The target was arylsulfatase from Rhodobacterales.

Target sequence: MKLTLLHTSPVHVVRFNALRDRIAPHAELHHVVREDLLERARTDGVTPEIAAAVAQAVRESPLLCTCSTLGAAAERAGAIRIDRPAMRTAARAGDAVMLVYCLETTAAPSRALLEEEMQAAGNGAGIETLFVSEAWPLFESGNETAFRQMIAETVRATQPRGSVVLAQASMDGAAGLLGDLNRPVLATPEIALRTALAC

Starting minibinder sequence: MSRRERTKQEIKDSIELYHLIMKLSKQKLKELKEEYERLRGKDPERRAEVKARIEQVERVMPLQKVHFANKIQALRDMLQ

In silico complex, binder last:
Amino acid sequence: MKLTLLHTSPVHVVRFNALRDRIAPHAELHHVVREDLLERARTDGVTPEIAAAVAQAVRESPLLCTCSTLGAAAERAGAIRIDRPAMRTAARAGDAVMLVYCLETTAAPSRALLEEEMQAAGNGAGIETLFVSEAWPLFESGNETAFRQMIAETVRATQPRGSVVLAQASMDGAAGLLGDLNRPVLATPEIALRTALAC
Amino acid sequence: MSRRERTKQEIKDSIELYHLIMKLSKQKLKELKEEYERLRGKDPERRAEVKARIEQVERVMPLQKVHFANKIQALRDMLQ
């Protein structure tokens, strides 16, 4: 099985190779890293030029876009967006959903997707957002330990009443720190990779 | 470094991490309040977004503060 992954951070190459080794060791992953697209989108939004670059990458073969900011553009071009499977799972659980993110550019597309999945599931229990923007510089500086701990402890302090979705792939390590939370905590990478490889 | 010294250092690092998280939350709240005042009489849609953000931080931060103070004290007790 061959799959192309479009990332906006090189840390995801190691992340997805480790996931592949664990869940589908024979799958062949091709990584494309475009940090520049996220930088431009944070400044200018997802412009037509950015959407065209994403669409060009999608034309190669089955593609998983691992960046929440670019996800809608990738999906319009026929790719799998990393966050849809986790959002769908959370919406179908039937409880309220806490949507957690660290970048402002993630907020609108992630909420729109979760609202869509909540409506499709008939789930009227509501969405609460938790924007932990103060954590993002820790990710950018490579301090993964502090990054994941800050997210996990902030979520824990809110005492969520339903499912928690960690909207960005970078946040998945925080899910491992929340195993004792008496609520489902859904990270995006593993379920998305399983979905993409099943196609 | 001995196993006991490694364990003590891990505890100290955890205490420092909780202090860092609280410091970053306080800094963000200060920045948001300053932005809210700079937007007075300007860009009311953005000012409302900043206000909503302040309200979220103000709701969450007292819970963090109590939770982290308890965890810090427990970790300090382990250093004895």

All structures and effects described here were computed, and none was measured in an experiment.

The first mutant combined p.Leu17Ile in the binder's first helix with p.His67Arg in its second, and it came out far behind the starting design in the prediction. Leu17 had rested against the target's Ala146 and Gln149, while His67 had hydrogen-bonded to the target's Glu153. The mutant could not be placed reliably on the target, so neither edit could be singled out. The starting design remained the template, the best design so far and the basis for further edits.

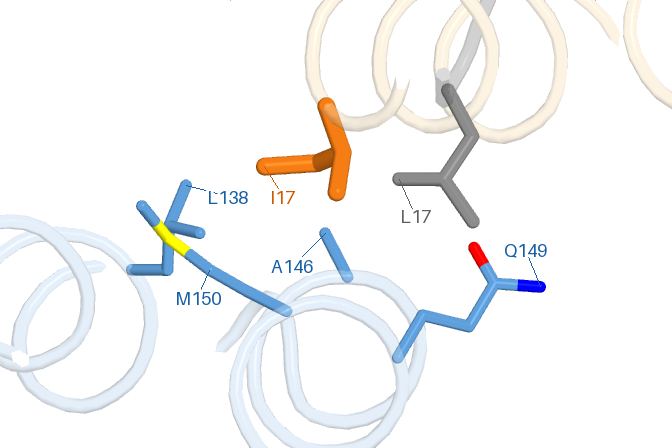
The p.Leu17Ile edit, with the old side chain in gray, the new one in orange, and target residues Leu138, Ala146, Gln149 and Met150 in blue. Only one of the repeated predictions is pictured each time, with dashes for its possible hydrogen bonds; some don't hold up in repeat predictions, and the text doesn't count them.

With p.Lys28Gln in the first helix and p.Arg59Val in the second, predicted affinity decreased sharply. Lys28 had lain against the target's Glu134, and Arg59 had grazed its Glu128. Removing two positive charges near acidic residues may have weakened the attraction, but no dependable binding arrangement emerged to support that inference.

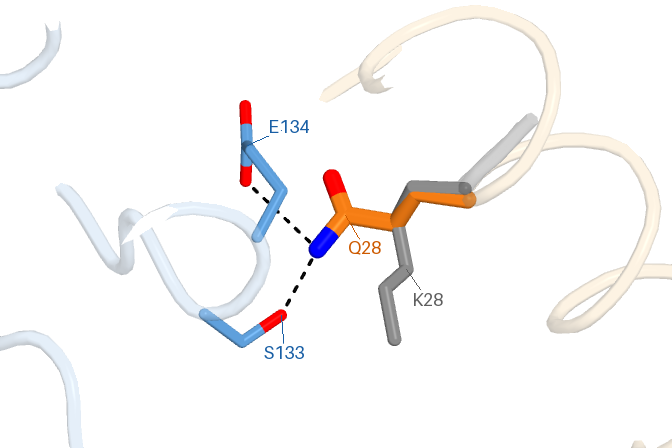
The p.Lys28Gln edit beside target residues Ser133 and Glu134.

The single edit p.Arg53Gln, in the second helix, was predicted to be advantageous. Arg53 had packed against the target's Phe131 and hydrogen-bonded to its Ser133. Glutamine kept the Phe131 contact and bonded to the target's Glu104 instead. The binder's Lys28 took up a hydrogen bond to Ser133, and its Ser25 gained one to the target's Glu134, although a few contacts elsewhere disappeared. The shorter, neutral side chain may have let these polar groups pair more comfortably. This mutant became the template.

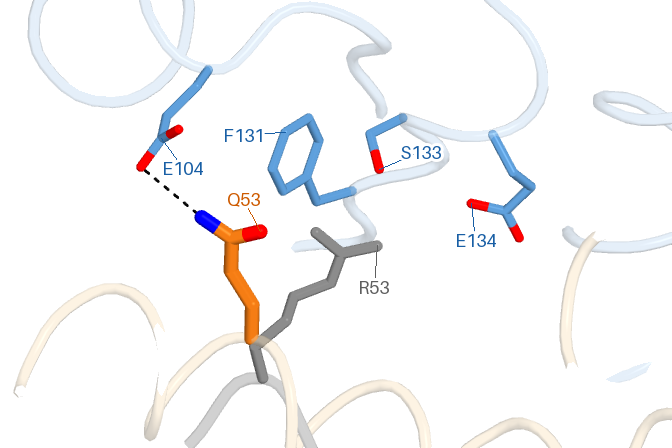
The p.Arg53Gln edit among target residues Glu104, Phe131, Ser133 and Glu134.

Pairing p.Leu17Phe with p.Gln56Gly was predicted to be severely damaging. Gln56, in the second helix, had lain along the target's strand at Leu130 and Phe131 and hydrogen-bonded to the Phe131 backbone. Glycine offers no side chain for this and tends to destabilize helices, while phenylalanine may have been too bulky beside the target's Ala146 and Gln149. Without a trustworthy model of the complex, both explanations stayed tentative.

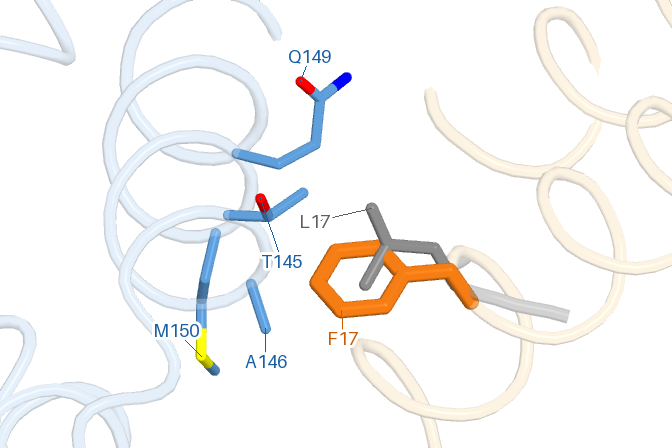
The p.Leu17Phe edit, overlaid on the template's pose, with target residues Thr145, Ala146, Gln149 and Met150.

A mutant carrying p.Tyr18Lys and p.Ile21Val, both in the first helix, fell far behind the template in the prediction. Tyr18 had leaned on the target's Glu153, but lysine formed no salt bridge there and only brushed the target's Gln149. Val21 still met the target's Met150, as isoleucine had, though with one carbon fewer. Less hydrophobic bulk on this face of the helix was a plausible cause, but the cost could not be divided between the edits.

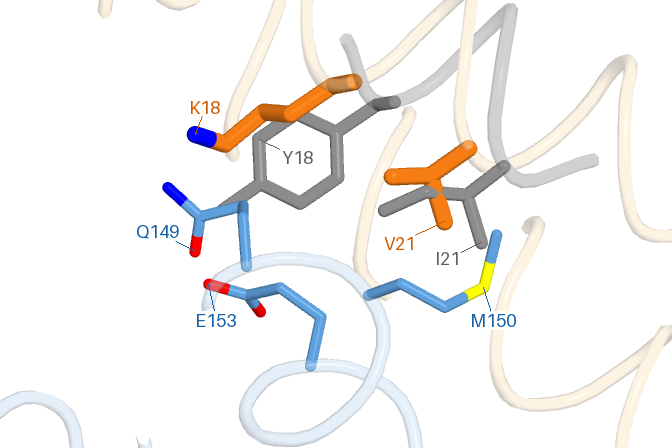
The p.Ile21Val and p.Tyr18Lys edits with target residues Gln149, Met150 and Glu153.

The charge reversal p.Arg40Glu, in a binder loop, was predicted to be tolerated, with essentially no change. Neither side chain made a lasting contact with the target, which probably explained the indifference. A few contacts appeared elsewhere without bringing a net benefit, and the edit was not carried forward.

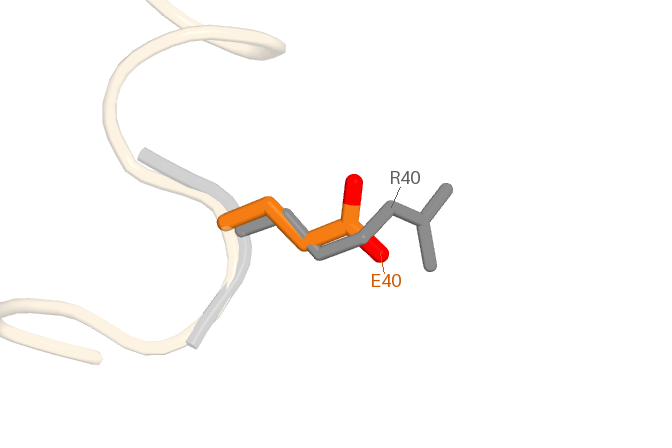
The p.Arg40Glu edit, with no target residue near enough to be drawn.

Predicted affinity decreased with p.Gln64His in the second helix. Gln64 had hydrogen-bonded to the target's Thr154. Histidine instead pressed against the target's Thr154 and Ala157 and bonded to the backbone of its Glu153, while the binder's His67 lost its packing against the target's Arg156 and Ala157. The rigid ring seemed to have made its own contacts at a neighbor's expense, so glutamine stayed.

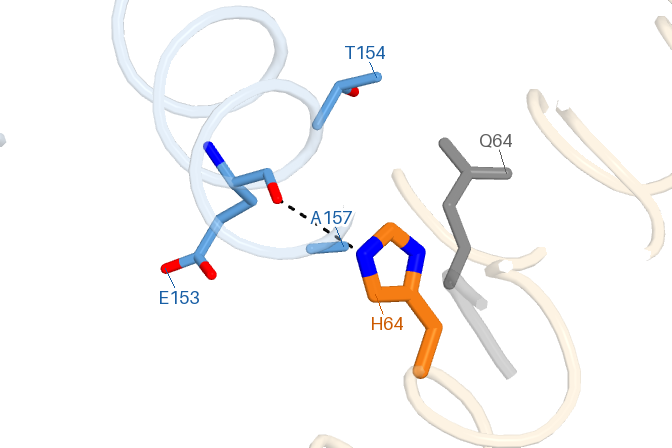
The p.Gln64His edit beside target residues Glu153, Thr154 and Ala157.

Together, p.Tyr18Phe in the first helix and p.Val57Ile in the second came out ahead in the prediction. Phe18, lacking the hydroxyl, gave up tyrosine's contact with the target's Glu153, and the binder's Lys71 formed a salt bridge with that glutamate. Ile57 just reached the target's Glu134, whereas valine had made no consistent contact. The new charge pair may have outweighed the contacts lost along the first helix, including the hydrogen bond from Ser25, but neither edit could be credited alone. Both entered the template.

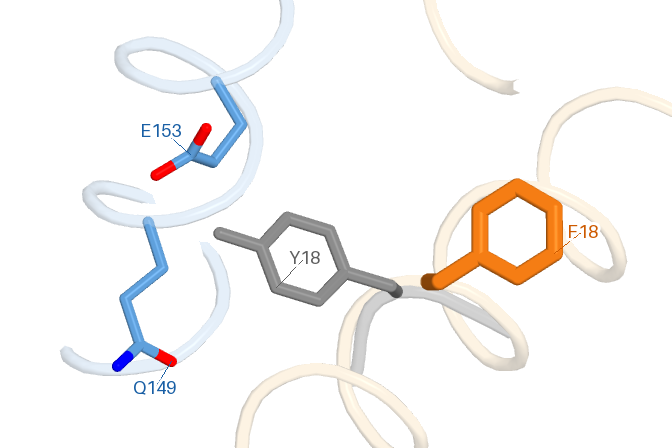
The p.Tyr18Phe edit with target residues Gln149 and Glu153.

The next mutant joined p.Arg46Trp to the reversion p.Gln53Arg, both in the second helix, and predicted affinity decreased steeply. Arg46 had formed a salt bridge with the target's Glu104, whereas tryptophan merely lay against it, offering no complementary charge. Arg53 kept the contact with the target's Phe131 and recovered its bond to Ser133. Arginine had already been the less favored residue at position 53, and losing the salt bridge probably added to that cost.

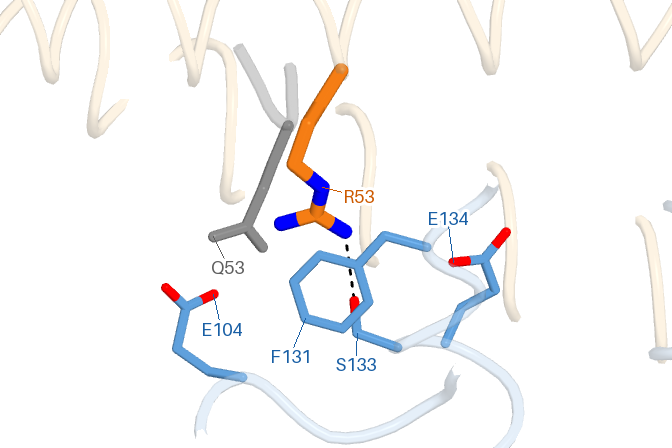
The p.Gln53Arg edit among target residues Glu104, Phe131, Ser133 and Glu134.

Combining p.Lys28His with p.Arg46Asn was predicted to be highly damaging. His28 preserved lysine's packing against the target's Ser133 and Glu134 and added a hydrogen bond to the serine. The short, neutral Asn46, however, lost the salt bridge to the target's Glu104, and the binder's Gln56 lost its bond to the backbone of the target's Phe131. Two mutants lacking Arg46 had now fared poorly, suggesting that its charge and reach mattered, although each carried a second edit.

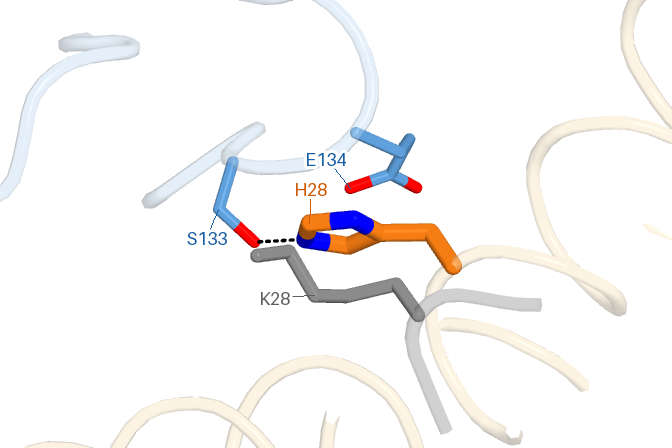
The p.Lys28His edit beside target residues Ser133 and Glu134.

On its own, p.Leu63Met in the second helix put the mutant far behind in the prediction. Leucine had only skimmed the target's Ala157 and Thr158, and methionine settled against both. The first helix also gained contacts, but the salt bridge between the binder's Lys71 and the target's Glu153 disappeared. The longer side chain may have shifted the binder unfavorably, though the contacts did not fully explain so large a loss.

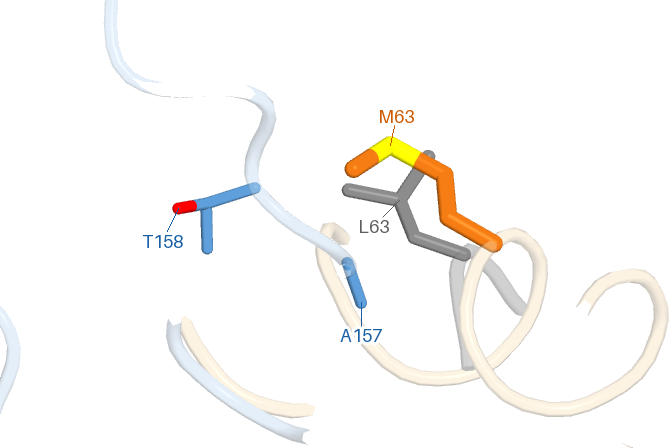
The p.Leu63Met edit with target residues Ala157 and Thr158.

With p.Glu49Tyr in the second helix, predicted affinity decreased. Glu49 had sat close to the target's Glu104, an apparent repulsion, and tyrosine replaced this with packing against the target's Glu104 and Phe131. Farther along the binder's helix, however, Gln56, Val60 and His67 lost their packing against the target's Phe131, Thr158 and Ala157, respectively. Accommodating the large ring may have disturbed more than it repaired.

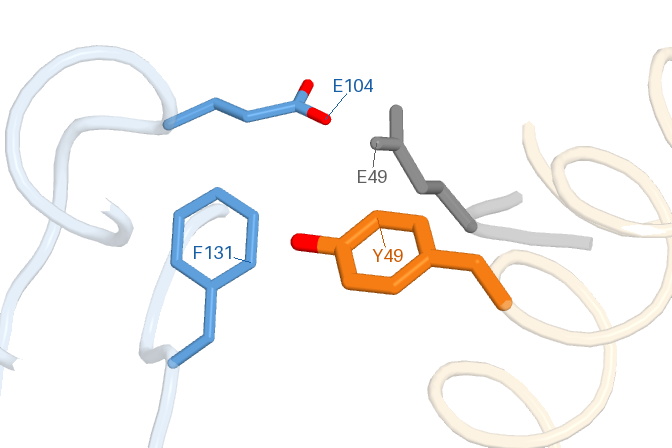
The p.Glu49Tyr edit beside target residues Glu104 and Phe131.

The second-helix edits p.Leu63Tyr and p.Phe68Pro were together predicted to be very damaging. Phe68 had rested on the target's Glu153, and Leu63 had sat at the edge of its Ala157 and Thr158. The mutant's position on the target was too uncertain for new contacts to be read. Proline, which cannot donate a backbone hydrogen bond, may have distorted the helix, and tyrosine may have crowded the interface.

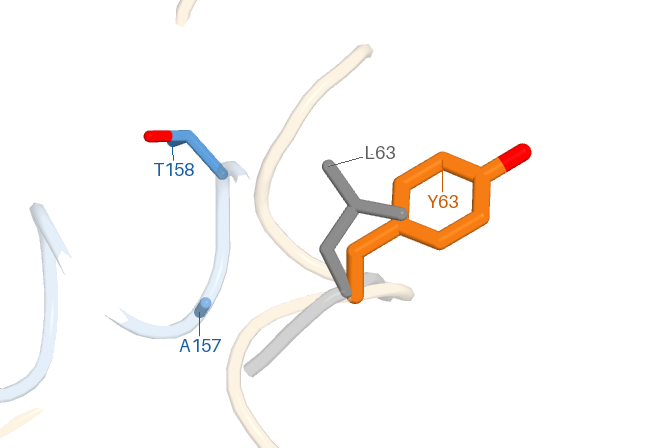
The p.Leu63Tyr edit, overlaid on the template's pose, with target residues Ala157 and Thr158.

When p.Leu63Ile accompanied p.Gln64Gly, the prediction placed the mutant far behind. Ile63 made closer contact with the target's Ala157 than leucine had, but Gly64 lost the hydrogen bond to the target's Thr154 and scarcely reached its Glu153. Both replacements of Gln64 had thus removed that bond and lost ground, which suggested a useful role for it. Here, glycine's flexibility or isoleucine's branching could also have contributed.

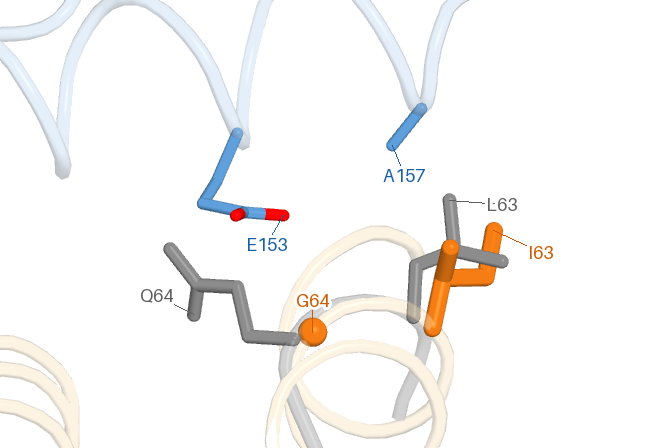
The p.Leu63Ile and p.Gln64Gly edits with target residues Glu153 and Ala157, the template overlaid on the mutant's pose.

Predicted affinity was about unchanged with p.Gln56Met and p.His67Trp. The binder, however, sat differently on the target. Gln56 had held the target's Leu130 and Phe131, whereas Met56 touched its Ser141. His67 had engaged the target's Glu153, Arg156 and Ala157, whereas Trp67 hydrogen-bonded to its Ser133 and lay against its Glu134. The result therefore said little about whether these residues would suit the original arrangement, and the template was retained.

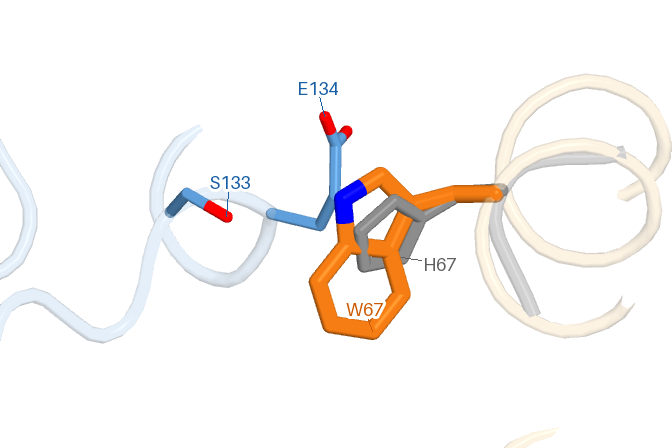
The p.His67Trp edit with target residues Ser133 and Glu134, the template overlaid on the mutant's pose.

Introducing p.Leu24Tyr in the first helix along with p.Gln53Phe was predicted to be damaging. Leu24 had nestled against the target's hydrophobic Leu138 and Met150, and tyrosine left them for its Glu134. Phe53 kept the contact with the target's Phe131 and extended to its Tyr101, Glu104 and Ala107. That broader footprint may have failed to repay the lost hydrophobic fit at position 24, although the edits were not tested separately.

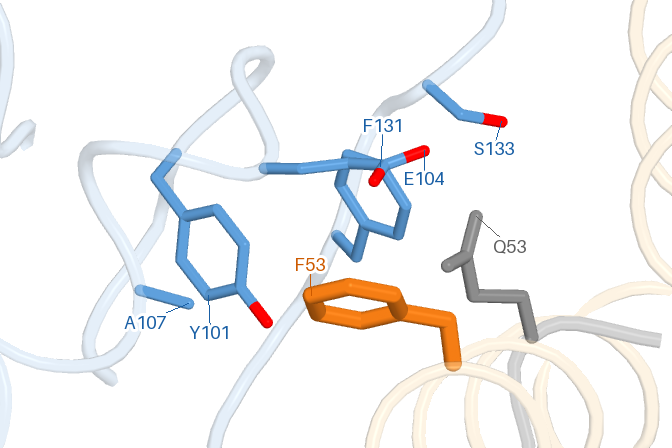
The p.Gln53Phe edit among target residues Tyr101, Glu104, Ala107, Phe131 and Ser133.

With p.His19Asn in the first helix and p.Pro62Ala in the second, predicted affinity increased. Neither position made a persistent target contact before or after. Elsewhere, the binder's Gln56 gained a bond to the backbone of the target's Thr129, and its Leu63 settled against the target's Thr158, while some other packing was lost. These exchanges did not clearly explain the gain. Replacing proline with helix-favoring alanine may have made the second helix more regular, but that effect was not isolated. Both edits were kept.

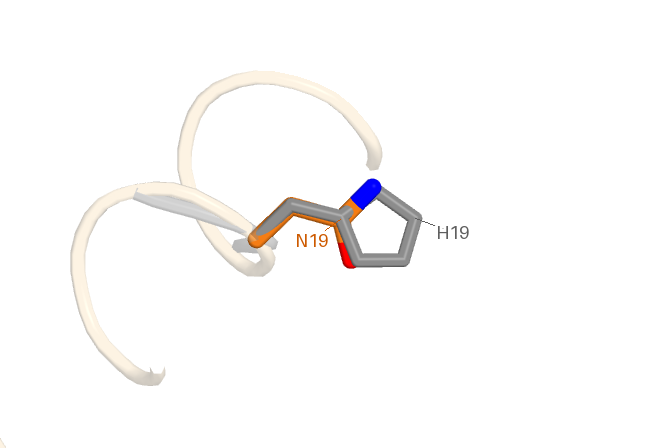
The p.His19Asn edit, with no target residue close enough to be shown.

That mutant was the best design overall and came out far ahead of the starting design in the prediction, with a confidently modelled interface. It carried p.Tyr18Phe, p.His19Asn, p.Arg53Gln, p.Val57Ile and p.Pro62Ala.

Final sequence: MSRRERTKQEIKDSIELFNLIMKLSKQKLKELKEEYERLRGKDPERRAEVKAQIEQIERVMALQKVHFANKIQALRDMLQ

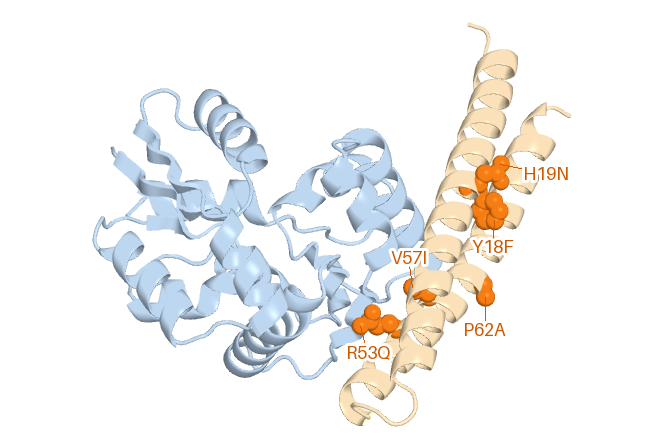
The whole final complex, with the target in pale blue, the binder in pale orange, and side chains that differ from the start as orange spheres.

Overall, the predictions favored a binder with aliphatic packing from its first helix and mostly polar contacts from its second. On the first, Leu17, Ile21 and Leu24 covered the target's surface around Leu138, Gln149 and Met150, with Lys28 beside the target's Glu134. On the second, positive Arg46 and Lys71 paired with the target's Glu104 and Glu153, respectively. Between them lay hydrogen-bonding side chains: Gln53 to the target's Glu104, Gln56 to its backbone at Thr129 and Phe131, Gln64 to its Thr154, and His67 to its Glu153.

The clearest preferences came from single edits to the binder: glutamine over arginine at 53, glutamine over histidine at 64, leucine over methionine at 63, and glutamate over tyrosine at 49. Paired edits argued, less directly, against removing Arg46, changing the first helix's aliphatic contacts, or putting glycine or proline into the second helix. Extra local packing repeatedly failed to raise predicted affinity. The predictions instead favored keeping the polar network intact and making modest changes around it, including at positions that did not touch the target.